Mutating a nanobody against a Streptomyces DUF6415 protein

The target is a DUF6415 family natural product biosynthesis protein from an unclassified Streptomyces. Its site is mostly helical, with small and hydrophobic residues bordered by arginines. All structures and outcomes here are computed predictions, not laboratory measurements.

Target sequence: MQGTHRPPSVATVDLLTIRRAARHLVRPDDGPEALPPSAAELDQLMLQIPAHLGVLMSEVQRLAERFGEDSILGYGALVTVDGARKRLDVDPGPELLQRVVHARRLARSLQLLARYYEVLS

Starting nanobody: EVQLQASGGGLVRPGGSLRLSCAASGFTDEFPVLMWVRQAPGKGLEWVSAIFDDDDTTSYADSVKGRFTISRDNAKNTLYLQMNSLKPEDTAVYYCAKLTIGPDGKARIYWGQGTQVTVSS

In silico complex, binder last:
Amino acid sequence: MQGTHRPPSVATVDLLTIRRAARHLVRPDDGPEALPPSAAELDQLMLQIPAHLGVLMSEVQRLAERFGEDSILGYGALVTVDGARKRLDVDPGPELLQRVVHARRLARSLQLLARYYEVLS
Amino acid sequence: EVQLQASGGGLVRPGGSLRLSCAASGFTDEFPVLMWVRQAPGKGLEWVSAIFDDDDTTSYADSVKGRFTISRDNAKNTLYLQMNSLKPEDTAVYYCAKLTIGPDGKARIYWGQGTQVTVSS
């Protein structure tokens, strides 16, 4: 029998890809801001990170809504989604360091939302 | 074990103000979400406000926006809720909570006894 085919976009978030993108900005071994990425590296990451955030924000919100109105975990997930949205709405200054700080904040939201996705799934 | 206890409640008239405090240790945990939640008589928990520890991004429930302000003082390890223009529907027990999700994928929720706020003539 051929295997059952599942649509990937409906049931599964690609956490490996998402975590890899975030790790480029929040590396465990380098400490914060020891060496910022180049402008070219940052531009490449910023092609990916907002789309990844949009996917996780949507999925975490959907999953959190299953937890009922008395759930601190559900509320925490929803406010984390709201926090990510507010970070996305920030227009950073034009300087590379300002853009790096903005991108690192987005990457931290991405990491946290990935953790919520796993907990809520 | 981290314990968060809210204080500063009391009886106030409509239009009055109160400032709630929440003393806690461990605000420097990775990605904590610090929250105020409340429970009105005979009702479930209602989320009020949240602040992210790492960049002070704040969120508010629509019912309190413009009247309540969340803040924190890292030197005192204290979370605050300034409540202005209080209304009878703000009557509730108010709790502070901390939610973390570690890299192990486990959620940890810390909270304790709340403080009573009564808004009445």

Numbering runs sequentially along each chain, not by an antibody scheme, and mutations are always in the binder. Initially, binder framework residues L45, W47 and W111 cover a patch formed by target I72, Y75 and V79, and the L45 backbone hydrogen-bonds to target D70 and Y75. CDR2 faces the target helix from V79 to R87, while CDR3 reaches target R115 and Y116. This design begins as the current lead.

1. The first candidate combines F52->G, A97->N and I101->L. Binder F52 rests on target V79, T80 and G83, A97 grazes target I72, and I101 contacts target R115, Y116 and V119. Predicted binding is about unchanged, so the lead stays. G52 has no lasting contact and L101 loses target V119, but a new salt bridge from binder D53 to target R87 may compensate.

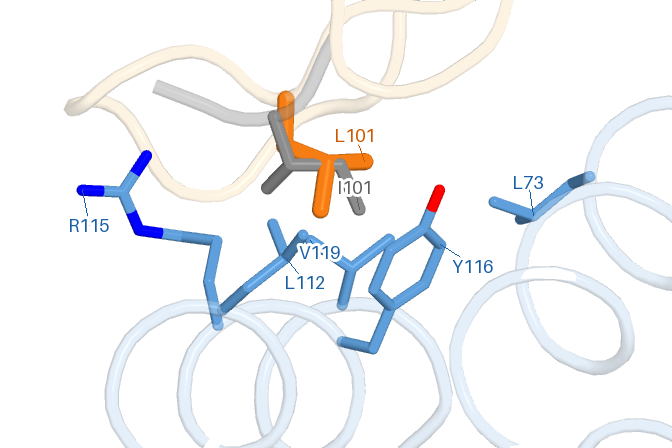
I101->L is shown with target R115, Y116 and V119, the old side chain in gray, the new in orange and target residues in blue. In every panel, a dashed line is a polar contact in that particular model; only those that persist from model to model count as bonds in the text.

2. L99->W, I101->Y and P103->Y put aromatics into CDR3. Binder L99 lies against target L73, G76 and Y116, while I101 and P103 share target R115. The candidate is predicted to bind far worse. Its placement is too uncertain to read contacts from, though the larger rings may simply not fit.

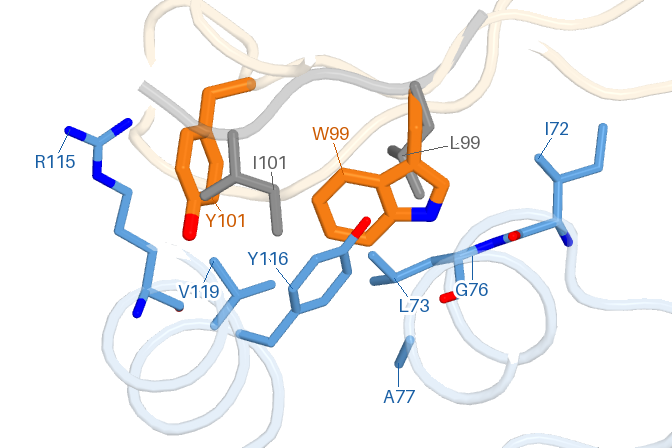
I101->Y and L99->W are laid onto the earlier design's pose, beside target L73, G76, R115 and Y116.

3. T100->N, G102->T and P103->D also alter CDR3, where T100 has no stable contact, G102 brushes target R115 and P103 leans on it. The modelled interaction gets stronger, and this becomes the current lead. N100 stays unengaged, T102 and D103 only skim the arginine, and binder D55 gains contact with target R105. An acid near target R115 may be favorable, but the contacts offer no clear explanation.

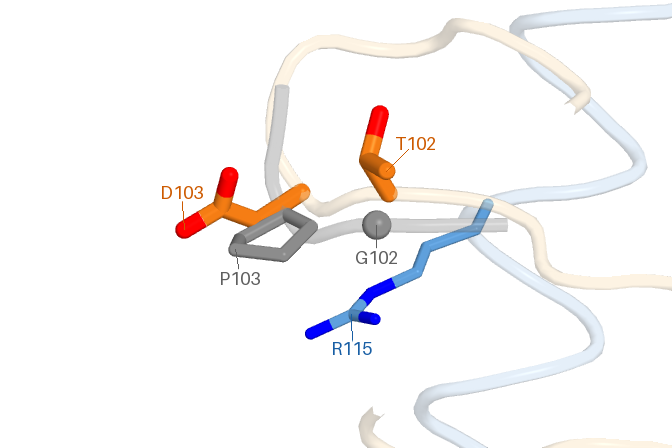
P103->D and G102->T appear beside target R115.

4. This candidate carries L99->M, D103->W and K106->F. Binder L99 sits on target L73, G76 and Y116, while D103 and K106 graze target R115 and V119, respectively. The predicted effect is strongly negative. M99 meets target I72 instead, and neither aromatic finds a steady partner, so the rings may add exposed hydrophobic surface for no return.

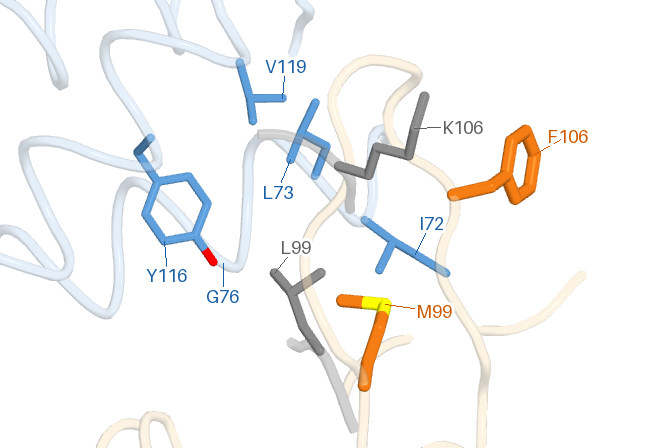
L99->M and K106->F are drawn with target I72, L73, G76, Y116 and V119.

5. D54->F replaces a CDR2 acid paired with target R87, and G105->S replaces a CDR3 glycine that scarcely reaches target V119. The pair is expected to help, and both enter the current lead. F54 lies against target R87, R105 and R108, while S105 hydrogen-bonds to target E118. Arginines offer flat and aliphatic surfaces as well as charge, which may suit the ring, though either mutation could supply the gain.

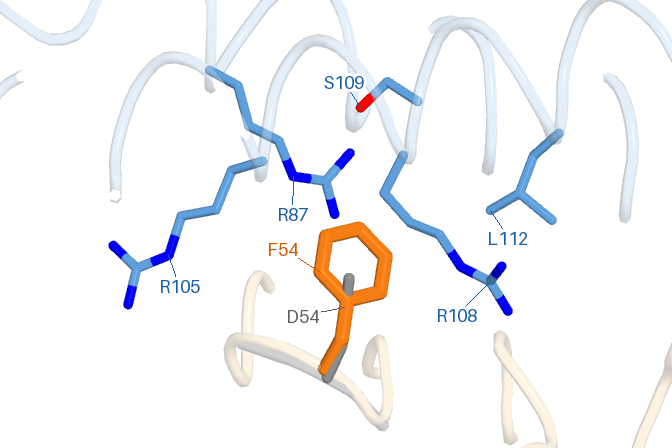
D54->F is shown among target R87, R105 and R108.

6. Next come F52->L, D55->G and A107->R. Binder F52 covers target V79, T80, G83 and R87, D55 forms salt bridges with target R87 and R105, and A107 brushes target L73. The modelled interaction gets much weaker. L52 keeps only target G83, G55 and R107 hold no contact, and the binder shifts, losing its L45 backbone bonds. Removing the acid may help unseat CDR2.

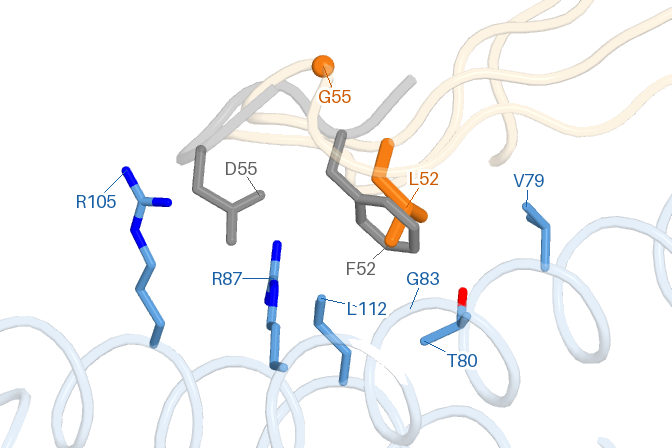
F52->L and D55->G appear with target V79, G83, R87 and R105.

7. D55->Q and S59->N change the acid bridging target R87 and R105 and the serine bonded to target D82. This candidate is predicted to bind worse. N59 hydrogen-bonds to target Y75 and D82, but Q55 disengages and the binder's L45 backbone bonds disappear. The added polar contact apparently cannot repay those losses.

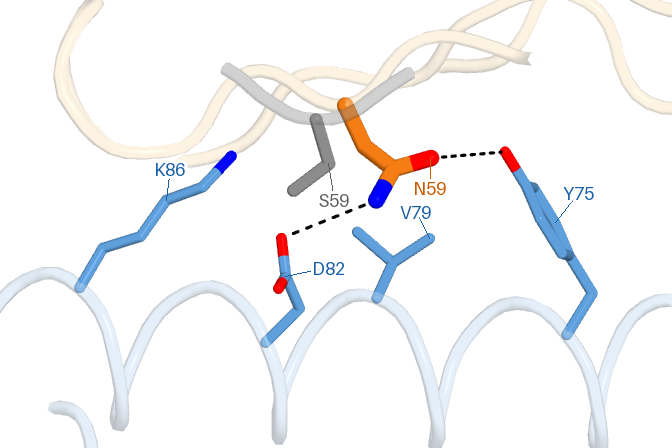
S59->N is drawn beside target Y75, V79, D82 and K86.

8. D55->G returns with D103->S and I109->V. Binder D55 pairs with target R87 and R105, D103 skims target R115, and I109 in CDR3 rests on target I72. Together they are expected to hurt considerably. S103 and V109 keep their predecessors' contacts while G55 keeps none, making the missing salt bridges the likeliest cause.

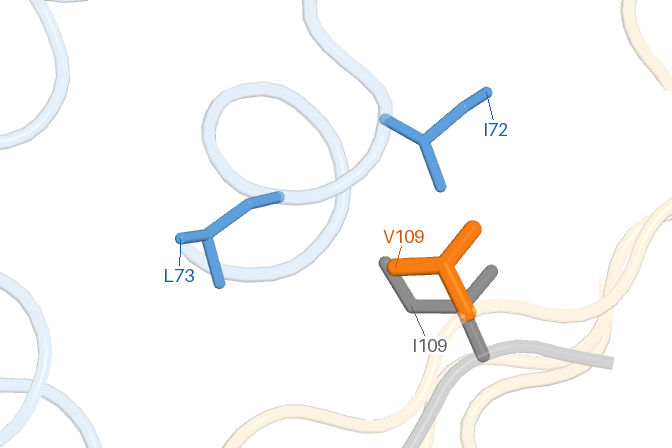
I109->V is shown with target I72 and L73.

9. P32->L changes a CDR1 residue with no steady contact, and L99->N changes the leucine on target L73, G76 and Y116. The predicted effect is roughly neutral, and neither is kept. L32 remains unengaged, while N99 hydrogen-bonds to target Y116 and the target I72 backbone. These bonds may offset the lost hydrophobic packing.

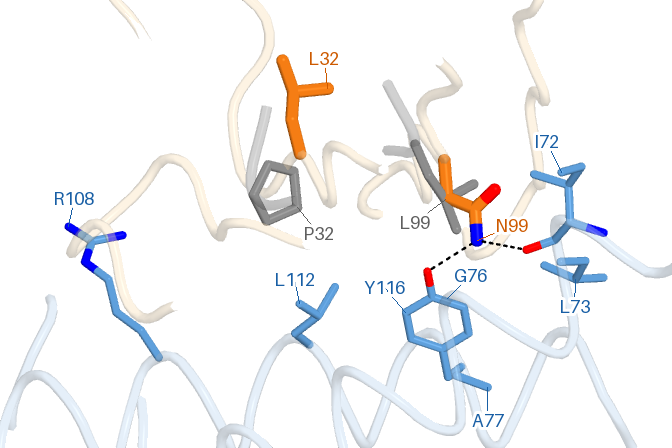
L99->N and P32->L appear with target I72, G76, L112 and Y116.

10. F52->L and I109->V shrink the ring on target V79, T80, G83 and R87 and the isoleucine on target I72. The modelled interaction gets weaker. V109 retains its partner, but L52 only grazes target V79, and the binder loses its L45 backbone bonds. Leucine may fit this helix poorly, although glycine was tolerated in candidate 1, so lost bulk alone is an incomplete explanation.

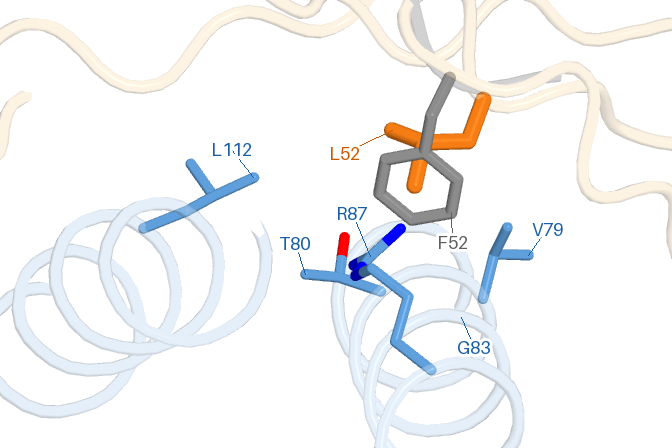
F52->L is drawn against target V79, T80, G83 and R87.

11. This candidate tries F54->Y, I101->Y and S105->R. Binder F54 touches target R87, R105 and R108, I101 holds target R115 and Y116, and S105 bonds to target E118. The predicted effect is negative. Y54 gains hydrogen bonds to target R87 and S109, and Y101 to target Y116. However, Y101 loses the backbone bond to target R115 and binder R105 merely rests on target E118, losses that may outweigh the gains.

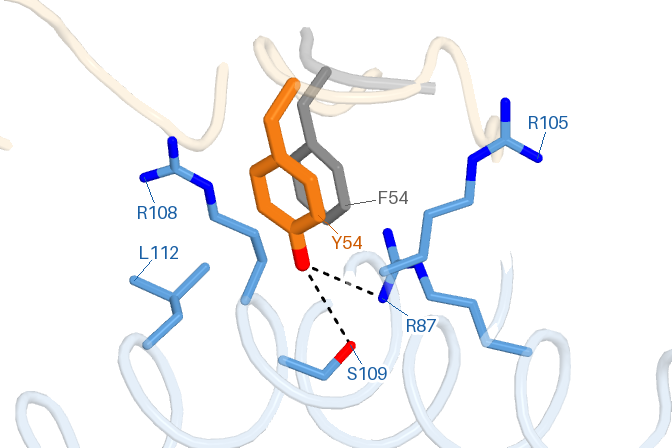
F54->Y is shown near target R87, R105, R108 and S109.

12. F52->W and D55->Y enlarge the ring over target V79 and G83 and replace the acid paired with target R87 and R105. The combination is expected to hurt. W52 additionally reaches target L112, and Y55 touches both arginines without salt bridges, while binder F54 loses contact with both. The larger rings may displace their neighbor while giving up charge pairing.

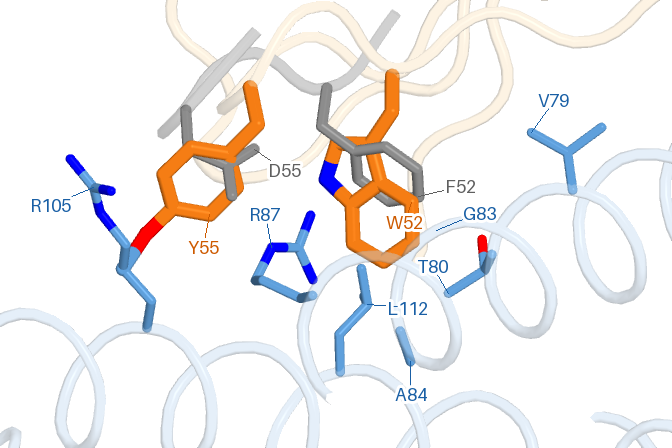
F52->W and D55->Y appear with target V79, R87, R105 and L112.

13. A50->Y and D103->L replace a CDR2 alanine against target V79 and the acid skimming target R115. The result is predicted to bind worse. Y50 hydrogen-bonds to target D82 and L103 meets target D29, but binder S59 and W47 lose target D82 and V79, respectively. The tyrosine probably crowds its neighbors off their partners.

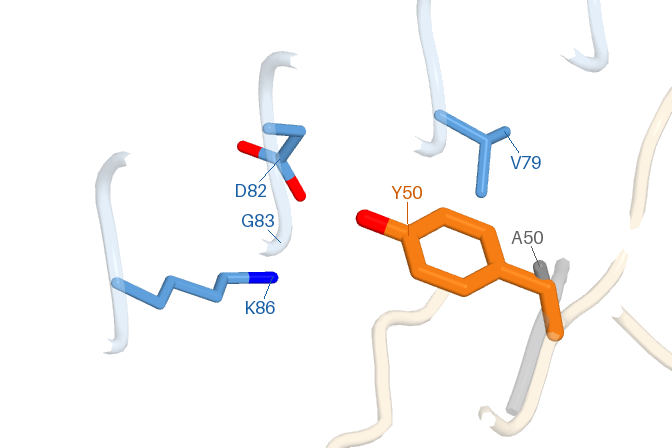
A50->Y is drawn beside target V79, D82, G83 and K86.

14. P32->F, D55->E and I109->V come together. Binder P32 has no lasting contact, D55 bridges target R87 and R105, and I109 touches target I72. The modelled interaction gets far weaker. F32 finds no partner, V109 keeps its own, and E55 pairs only with target R105, while the binder's L45 backbone bonds vanish. The acid's length may matter as well as its charge.

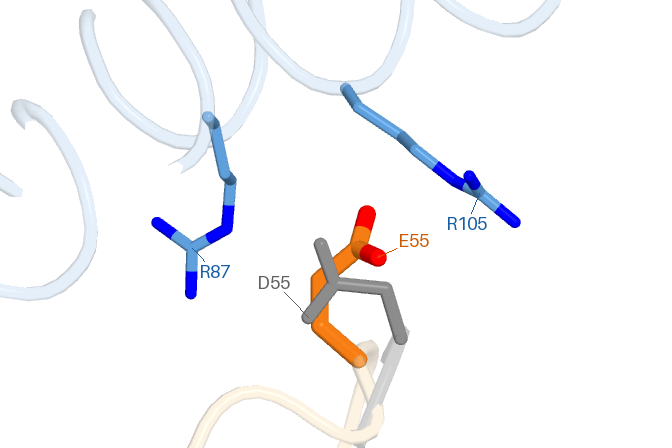
D55->E is shown with target R87 and R105.

15. The mutations here are M35->N, F52->Y and S59->T. Binder M35 brushes target I72 and G76, F52 spans target V79 to R87, and S59 bonds to target D82. The predicted effect is strongly negative. N35 grazes target V79, Y52 bonds to the target backbone at V79 and T80, and T59 touches target D82 without a hydrogen bond. That lost bond and added polarity near the valine may both contribute.

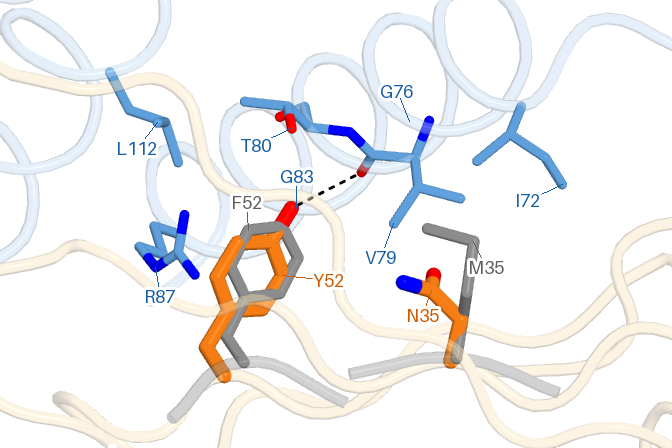
F52->Y and M35->N appear with target I72, G76, V79 and T80.

16. F52->Y now accompanies F54->L and T102->P. Binder F52 covers target V79, T80, G83 and R87, F54 lies on target R87, R105 and R108, and T102 skims target R115. This set is expected to hurt greatly. Y52 contacts only target R87 and L112, L54 keeps only target R108, and P102 remains peripheral. Reduced CDR2 packing is a plausible cause, though proline could also constrain CDR3.

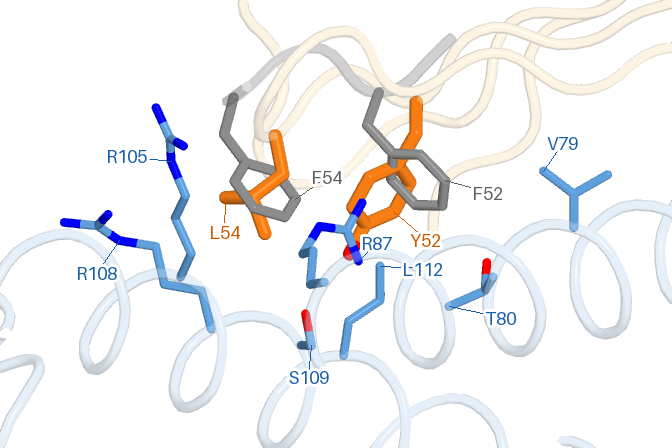
F52->Y and F54->L are drawn with target V79, R87, R108 and L112.

17. A50->W, F52->L and D55->E alter two residues resting on target V79 and the acid bridging target R87 and R105. The candidate is predicted to bind much worse. W50 still meets target V79, but binder W47 loses it, L52 makes only glancing contacts, and E55 pairs with target R87 alone. The binder's L45 backbone bonds also go, perhaps because bulk at position 50 lifts the framework away.

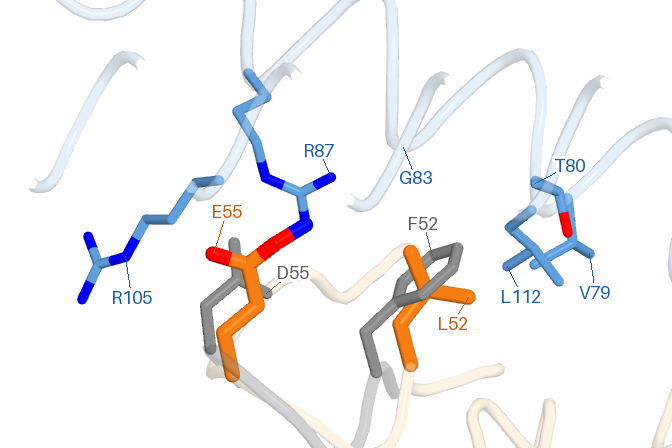
F52->L and D55->E are shown beside target V79, G83, R87 and R105.

18. F31->Y and V33->L in CDR1 join K106->E in CDR3. Binder F31 has no steady contact in the current lead, while V33 and K106 graze target V79 and V119, respectively. The predicted effect is positive, and this becomes the current lead. L33 settles against target G76 and V79, Y31 and E106 add no contacts, and binder D103 now touches target P28 and hydrogen-bonds with target D29. Leucine plausibly fills space over the glycine, although its contribution is not isolated.

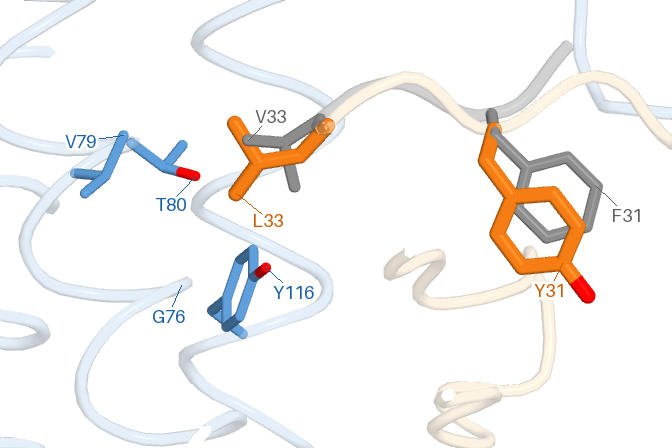
V33->L and F31->Y appear with target G76, V79, T80 and Y116.

Candidate 18 is the best design overall and is predicted to bind far better than the start. It carries F31->Y, V33->L, D54->F, T100->N, G102->T, P103->D, G105->S and K106->E.

Final nanobody: EVQLQASGGGLVRPGGSLRLSCAASGFTDEYPLLMWVRQAPGKGLEWVSAIFDFDDTTSYADSVKGRFTISRDNAKNTLYLQMNSLKPEDTAVYYCAKLNITDDSEARIYWGQGTQVTVSS

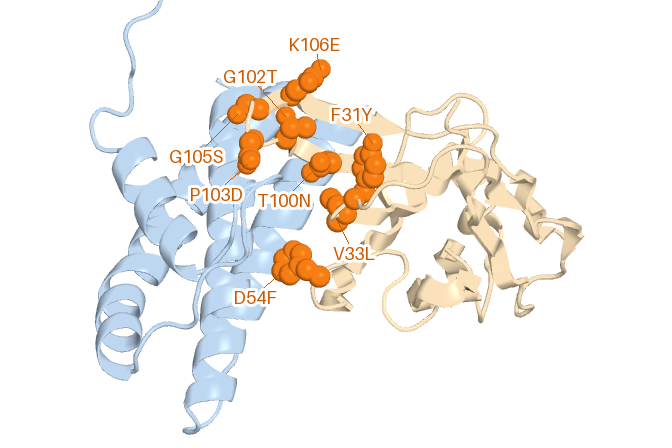
The whole final complex shows the target in pale blue and the binder in pale orange, with side chains that differ from the start as orange spheres.

The predictions favor a binder that covers target I72, Y75, G76 and V79 with hydrophobic side chains, here L33, M35, L45, W47, I109 and W111, while keeping position 50 small and the L45 backbone bonds intact. In CDR2 they favor phenylalanines at 52 and 54 with aspartate at 55, combining packing and charge around target R87, R105 and R108, plus serine at 59 for target D82 and K86. In CDR3 they favor aliphatic L99 and I101 against target Y116, aspartate at 103 near target R115 and the D29 loop, and serine at 105 for target E118.

Because mutations came in groups, these preferences are inferences, and glycine at binder position 52 and asparagine at 99 each appeared in a neutral candidate. The predictions argue against replacing binder D55, even with glutamate, against leucine, tyrosine or tryptophan at 52, and against large aromatics at 50, 99 or 101. They favor new contacts that leave the framework and CDR2 anchors in place.